# Mutating a minibinder against the ribonuclease P protein

A phenylalanine sits on a helix of the ribonuclease P protein component from Alphaproteobacteria, offering an aromatic ring in a site otherwise rich in lysine and arginine. A 70-residue helical minibinder was modelled against this surface and mutated in steps, each compared with the baseline, the best design up to that point. All structures and binding outcomes were computed, and none was measured.

Target sequence: MIISGSDLPIIGKLRNHTEFVNVSKYGNKAIADGIILRVAKRQTYEQNVPKNEKIRLGHIVTKKIGKAVIRNKIKRKLRVAGRIILANYAKPGYDYVLISRKKIVDYPLDKINSELLILLKNTNTLKKQKIIH

Starting binder: HMTLRELFEAGEANIYNSRIANRYIDELIDRADIAETRDEEIEAGYYIWRLQDMLEEAAEEAGIEAGELQ

## Step 1: Gly67Asn

Gly67, in the binder's C-terminal loop, barely reached target Arg76. In the Gly67Asn variant, the predicted interaction was preserved. Asparagine found no lasting partner, which may explain the lack of effect, and the baseline stayed unchanged.

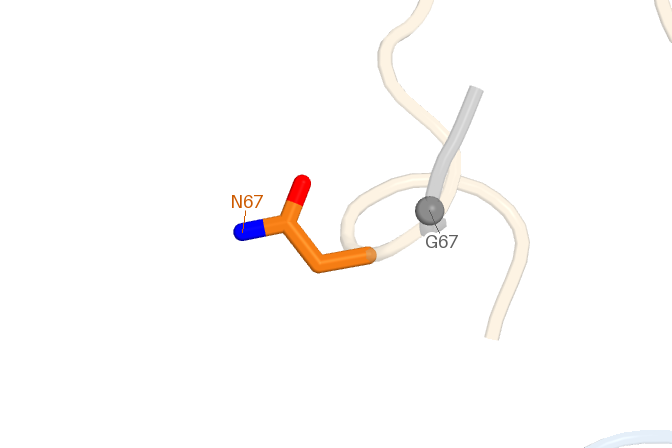
Gly67Asn with no target residue near enough to draw; close-ups show old side chains in gray, new ones in orange and target residues in blue. Here and below, any dashes link polar atoms that lie close in one sampled model; the discussion ignores those that don't recur across predictions.

## Step 2: Tyr46Phe

Tyr46, on the binder's third helix, lay against target Asn16, His17 and Phe20. The Tyr46Phe variant seemed, in the model, to bind less strongly than the baseline. Phenylalanine kept the same neighbours, so the contacts did not explain the loss, though the hydroxyl may suit this partly polar patch. Tyrosine was retained.

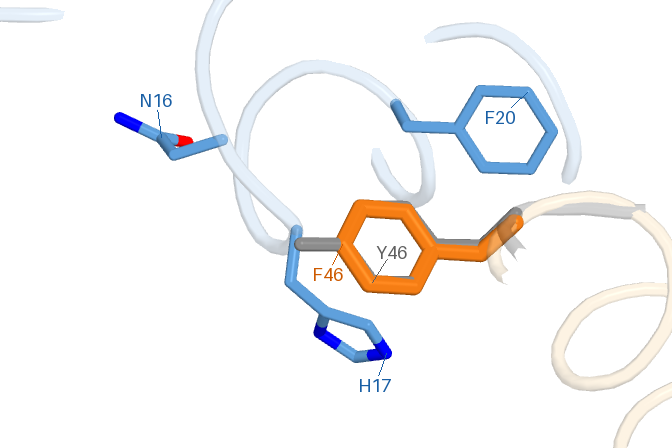
Tyr46Phe beside target Asn16, His17 and Phe20.

## Step 3: Ile29Ser, Trp49Met and Gly67Asn

Ile29, on the binder's second helix, rested on target Thr62, Lys63, Lys64 and Arg71. Trp49, on the third, covered target Leu14, Arg15, Phe20 and Ile60, while Gly67 grazed target Arg76. Once all three mutations were made, the predicted interaction was strengthened, and this variant became the baseline.

Ser29 hydrogen-bonded to the backbone of target Lys63. Met49 kept target Phe20 and reached the strand residues Gly58 and His59, and Asn67 met target Val69 and Lys73. Binder Asp30 and Asp33 swapped lysine partners. A small polar residue and a flexible hydrophobic one may have let the helices settle better, but no single mutation could be credited.

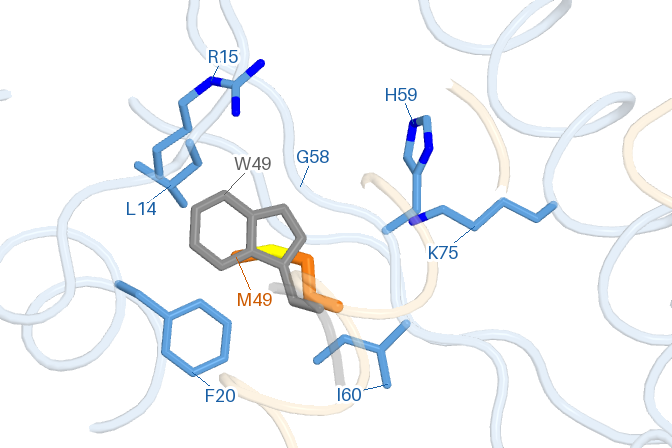
Trp49Met among target Leu14, Arg15, Phe20, Gly58, His59, Ile60 and Lys75.

## Step 4: Ile42Thr, Glu56Arg and Glu65Gln

On the binder's third helix, Ile42 touched target Phe20, Val21, Ser24 and Lys25, and Glu56 formed a salt bridge with target Arg79. Glu65, in the loop, paired with target Arg76. There was reason to expect much weaker binding from these mutations, and they were dropped.

Thr42 reached only Phe20 and Val21, Gln65 had no stable partner, and Arg56 put a positive charge near target Lys13 and Arg79. Lost packing and unfavorable charge were both plausible causes.

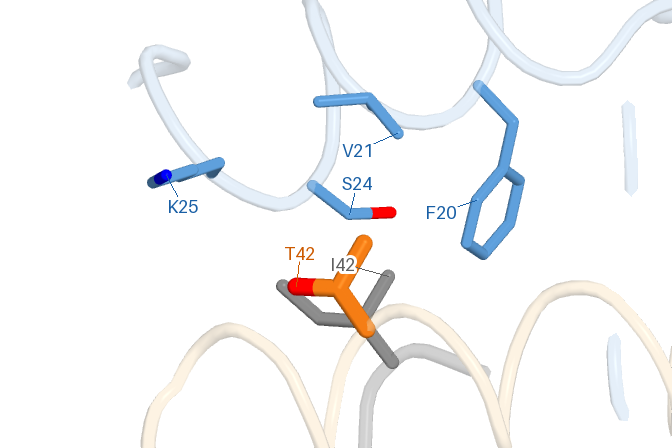
Ile42Thr against target Phe20, Val21, Ser24 and Lys25.

## Step 5: Glu43Gln, Met49Trp and Asp53Asn

Along the binder's third helix, Glu43 hydrogen-bonded to target His17, Met49 contacted target Phe20, Gly58 and His59, and Asp53 paired with target Lys75 and Arg79. The combined change was predicted to hurt binding severely and was discarded. No reliable bound arrangement emerged. Neutralizing two acids probably reduced attraction to the basic site, although the restored tryptophan's bulk could also have contributed.

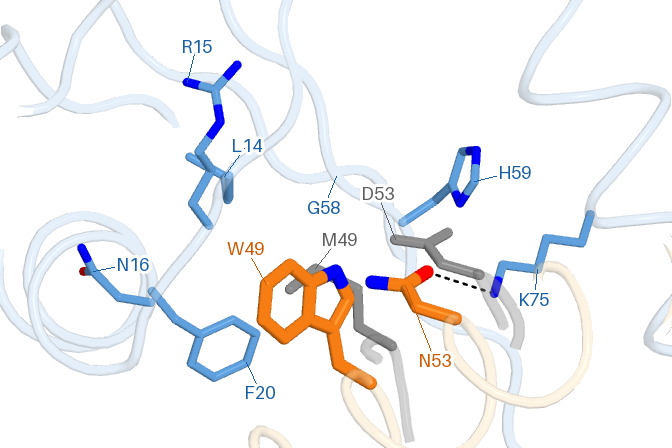
Met49Trp and Asp53Asn with target residues including Phe20, Gly58, His59 and Lys75.

## Step 6: Tyr46Lys, Asp53Glu and Glu57Ser

Binder Tyr46 lay on target His17 and Phe20 and hydrogen-bonded to the backbone of Arg15. Asp53 bridged to target Lys75 and Arg79, and Glu57 to target Lys13 and Arg15. In this variant, the computed interaction was greatly weakened, so the baseline stood.

The binder could not be placed with confidence. Trading a ring for a positive charge, lengthening one acid and removing another might each have done harm.

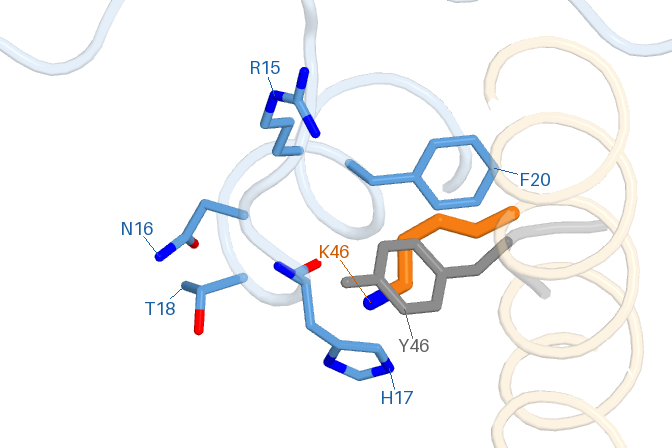
Tyr46Lys, laid onto the baseline pose, near target Arg15, Asn16, His17, Thr18 and Phe20.

## Step 7: Ala32Met

Ala32, on the binder's second helix, had no consistent contact with the target. The Ala32Met variant seemed, by prediction, to bind more strongly than the baseline, and it was carried forward.

Met32 only brushed target Thr62, while binder Ile48 lost target Ile60 and binder Glu65 lost target Arg76. These contacts hardly accounted for the gain. The longer side chain may have filled space at the interface edge or supported the binder's own helices.

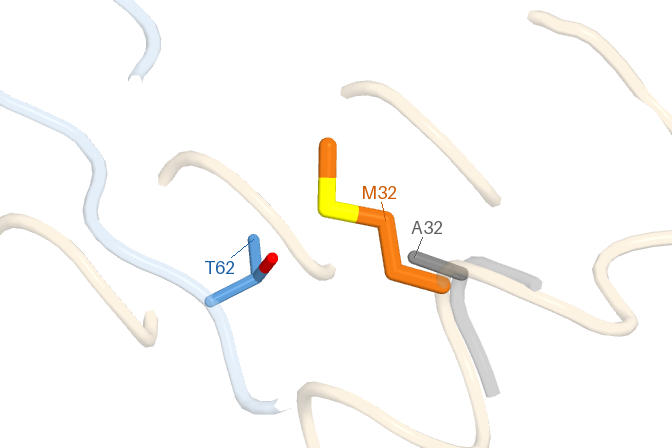
Ala32Met next to target Thr62.

## Step 8: Ala62Leu

Ala62, near the end of the binder's third helix, also lacked a regular target partner. Once Ala62Leu was made, the modelled interaction was undermined, and alanine was kept. Leucine did not engage the target either. Binder Asp53 lost its salt bridge to target Arg79 while Glu65 regained its own, so any cause was probably indirect.

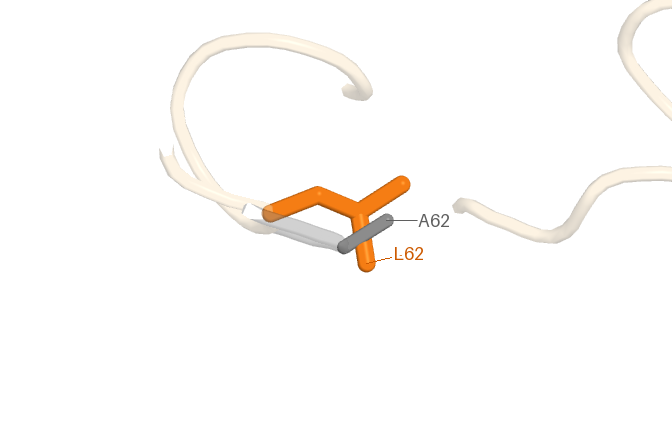
Ala62Leu, with no target residue close enough to be drawn.

## Step 9: Ile42Phe

Binder Ile42 nestled against the target helix at Phe20, Val21, Ser24 and Lys25. There was reason to expect that Ile42Phe made binding far weaker, and it was rejected. No trustworthy complex was obtained. The rigid ring was probably too large for a space that suited isoleucine, so greater hydrophobic area was no substitute for shape.

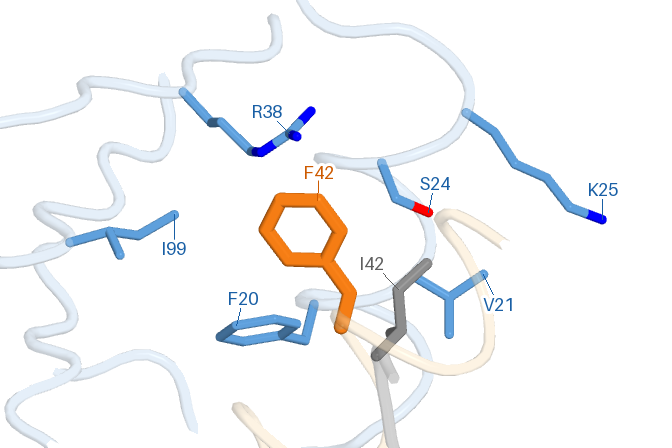
Ile42Phe with target Phe20, Val21, Ser24, Lys25, Arg38 and Ile99.

## Step 10: Asn22Asp, Met49Leu and Asp53Glu

Asn22, on the binder's second helix, touched target Ala68. Met49 contacted target Phe20 and Gly58, and Asp53 paired with target Lys75 and Arg79. The triple change was predicted to hurt binding badly and was not kept.

Asp22 gained a salt bridge to target Arg71, and Leu49 added target Ile60 to its neighbours. Glu53, however, gave up both salt bridges and leaned on target Lys13. This made the longer acid the leading suspect, since equal charge does not ensure equal geometry, but it was never tested alone.

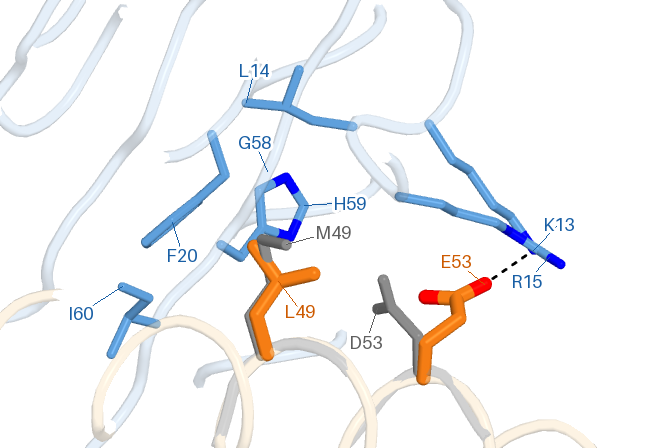
Met49Leu and Asp53Glu with target residues including Lys13, Phe20, Gly58 and Ile60.

## Step 11: Arg50Asp

Arg50, on the binder's third helix, lay against target Arg15 despite their like charges. In the Arg50Asp variant, the predicted interaction was sharply weakened, so arginine stayed. Asp50 formed no salt bridge or other lasting target contact. Arginines can pack together through their long chains and flat tips, and that packing may have outweighed the repulsion.

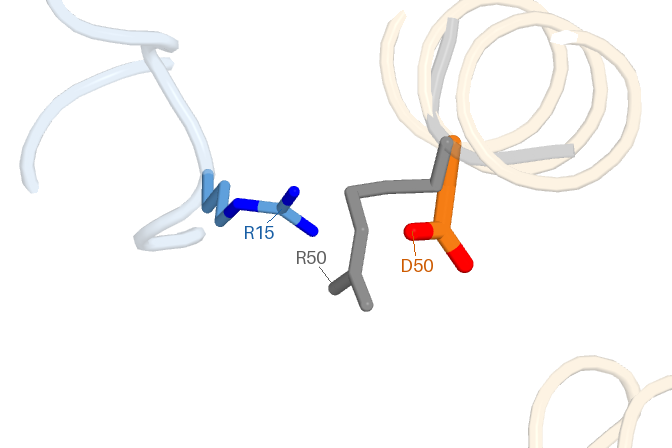
Arg50Asp near target Arg15.

## Step 12: Glu57Ile

Glu57, further along the same binder helix, formed a salt bridge with target Lys13. The Glu57Ile variant seemed, in the model, to bind far less strongly than the baseline and was set aside. Isoleucine scarcely reached the lysine. Losing the charge pair was the likely cause, and contacts gained elsewhere did not compensate.

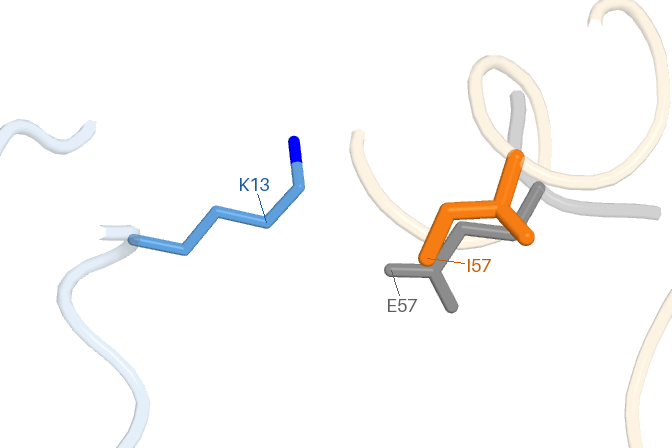
Glu57Ile near target Lys13.

## Step 13: Met32Asp, Arg38Gln and Asp53Gln

Binder Met32 skimmed target Thr62. Binder Arg38, early in the third helix, hydrogen-bonded to the backbone of target Ser24 and sat near the target's own Arg38. Binder Asp53 paired with target Lys75 and Arg79. Once these mutations were made, the computed interaction was undermined, and the baseline remained.

The binder adopted a different pose, with Gln38 hydrogen-bonding to the backbone of target Arg15, Gln53 on target Thr62 and Ile99, and Asp32 unpartnered. The replaced residues may together have helped to fix its orientation.

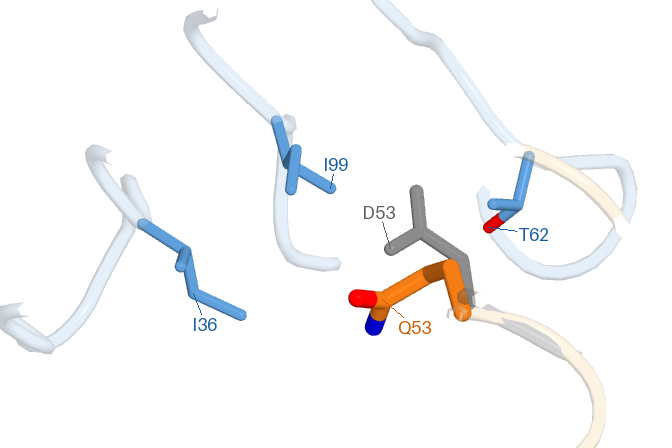
Asp53Gln, with the old binder laid onto the new pose, near target Ile36, Thr62 and Ile99.

## Step 14: Arg50Glu

Binder Arg50, resting on target Arg15, was replaced by a longer acid than before. There was reason to expect that Arg50Glu made binding much weaker, and it was dropped. Glu50 made only glancing contact with Arg15, and binder Asp53 lost target Arg79. Neither acid at position 50 formed a salt bridge, which supported the idea that arginine's packing mattered there.

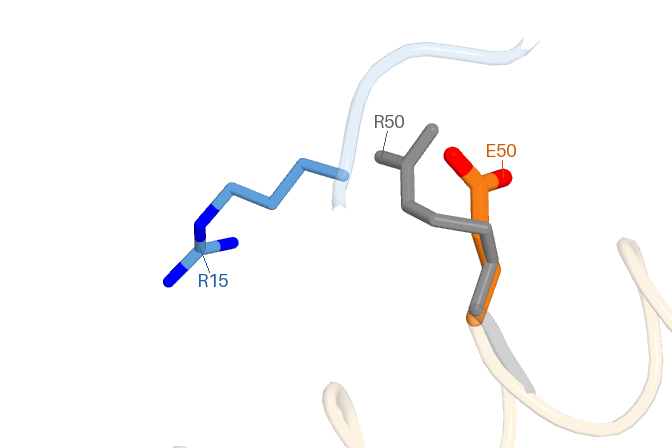
Arg50Glu near target Arg15.

## Step 15: Glu43Ser

Binder Glu43 both hydrogen-bonded to and lay against target His17. The Glu43Ser change was predicted to hurt binding, so glutamate stayed. Ser43 had no persistent contact, and binder Asp53 again lost target Arg79. Serine was probably too short to reach the histidine, and it also removed a negative charge.

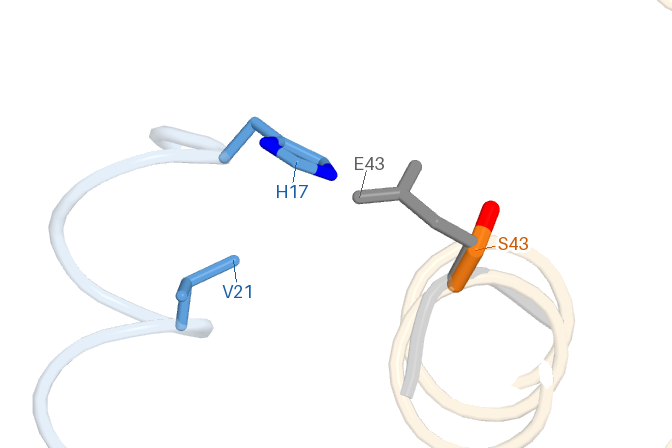
Glu43Ser near target His17 and Val21.

## Step 16: Ala66Pro

Ala66, in the binder's C-terminal loop, had no steady hold on the target. In the Ala66Pro variant, the predicted interaction was strengthened, making it the new baseline.

Pro66 settled against target Asn72. Binder Glu65 regained its salt bridge with target Arg76, and binder Asp26 touched target Lys63, but both contacts had also appeared in poorer variants. Proline restricts backbone motion, so the gain more plausibly came from its own packing and a steadier loop.

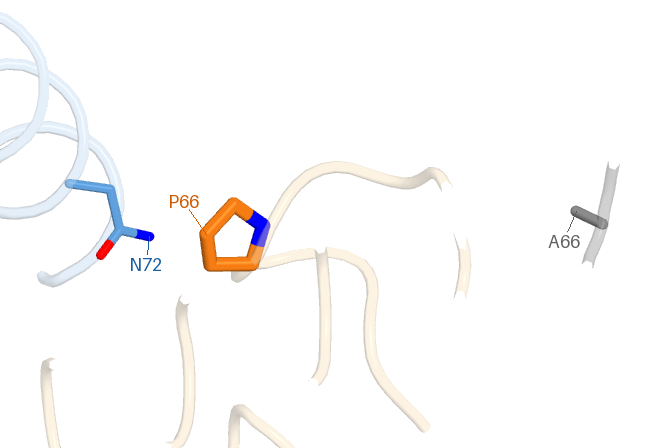
Ala66Pro beside target Asn72, with the old binder laid onto the new pose.

## Step 17: Glu65Met

Glu65, in the same binder loop, was paired with target Arg76. The Glu65Met variant seemed, by prediction, to bind about as strongly as the baseline and was not adopted. Methionine lay along Arg76, suggesting that packing could stand in for this salt bridge.

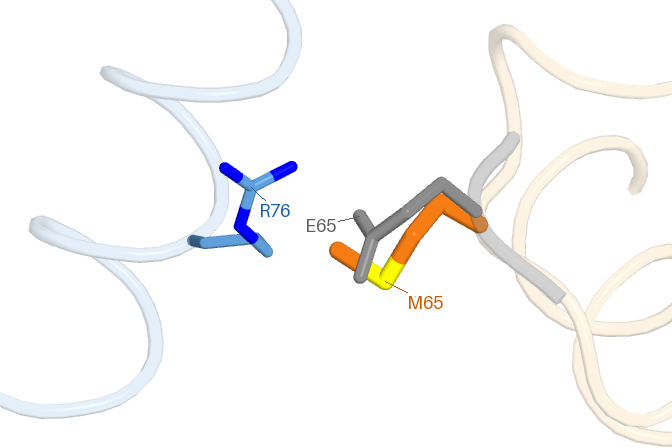
Glu65Met against target Arg76.

## The final design and the target's preferences

The best design came from step 16 and carried Ile29Ser, Ala32Met, Trp49Met, Ala66Pro and Gly67Asn. Its interface was confidently modelled, and it was predicted to bind far better than the starting binder.

Final binder: HMTLRELFEAGEANIYNSRIANRYIDELSDRMDIAETRDEEIEAGYYIMRLQDMLEEAAEEAGIEPNELQ

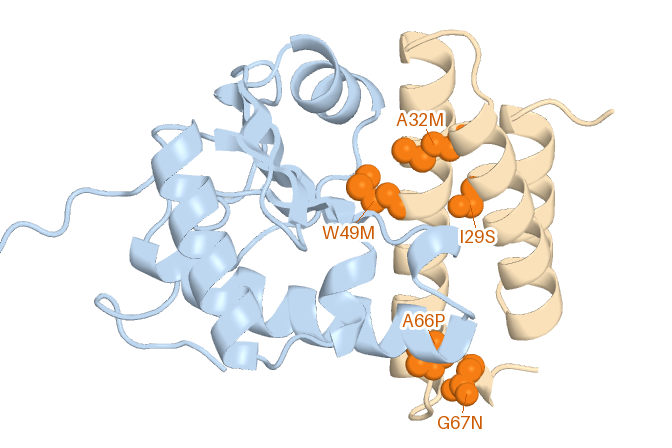
The final complex, with the target in pale blue, the binder in pale orange and side chains that differ from the start as orange spheres.

The predictions favored a closely fitted core around target Phe20: isoleucine at binder position 42, tyrosine at 46 and methionine at 49, though methionine's benefit was never isolated. Around it they favored acids with suitable reach, namely Glu43 for target His17, Glu57 for target Lys13 and Arg15, and, on evidence from combined mutations, Asp53 for target Lys75 and Glu56 for target Arg79.

On the second helix, the favored design set Ser29 against the backbone of target Lys63, used Asp26, Asp30 and Asp33 to pair with target Arg71, Lys63 and Lys64, and placed methionine at 32. In the loop, the predictions favored proline at 66, while 65 and 67 tolerated the substitutions tried.

They disfavored phenylalanine at 42 or 46, leucine at 62, and replacing Glu43 or Glu57 with uncharged residues. Yet negative charge was not welcome everywhere on this basic surface: at binder position 50, the predictions strongly favored arginine over either acid.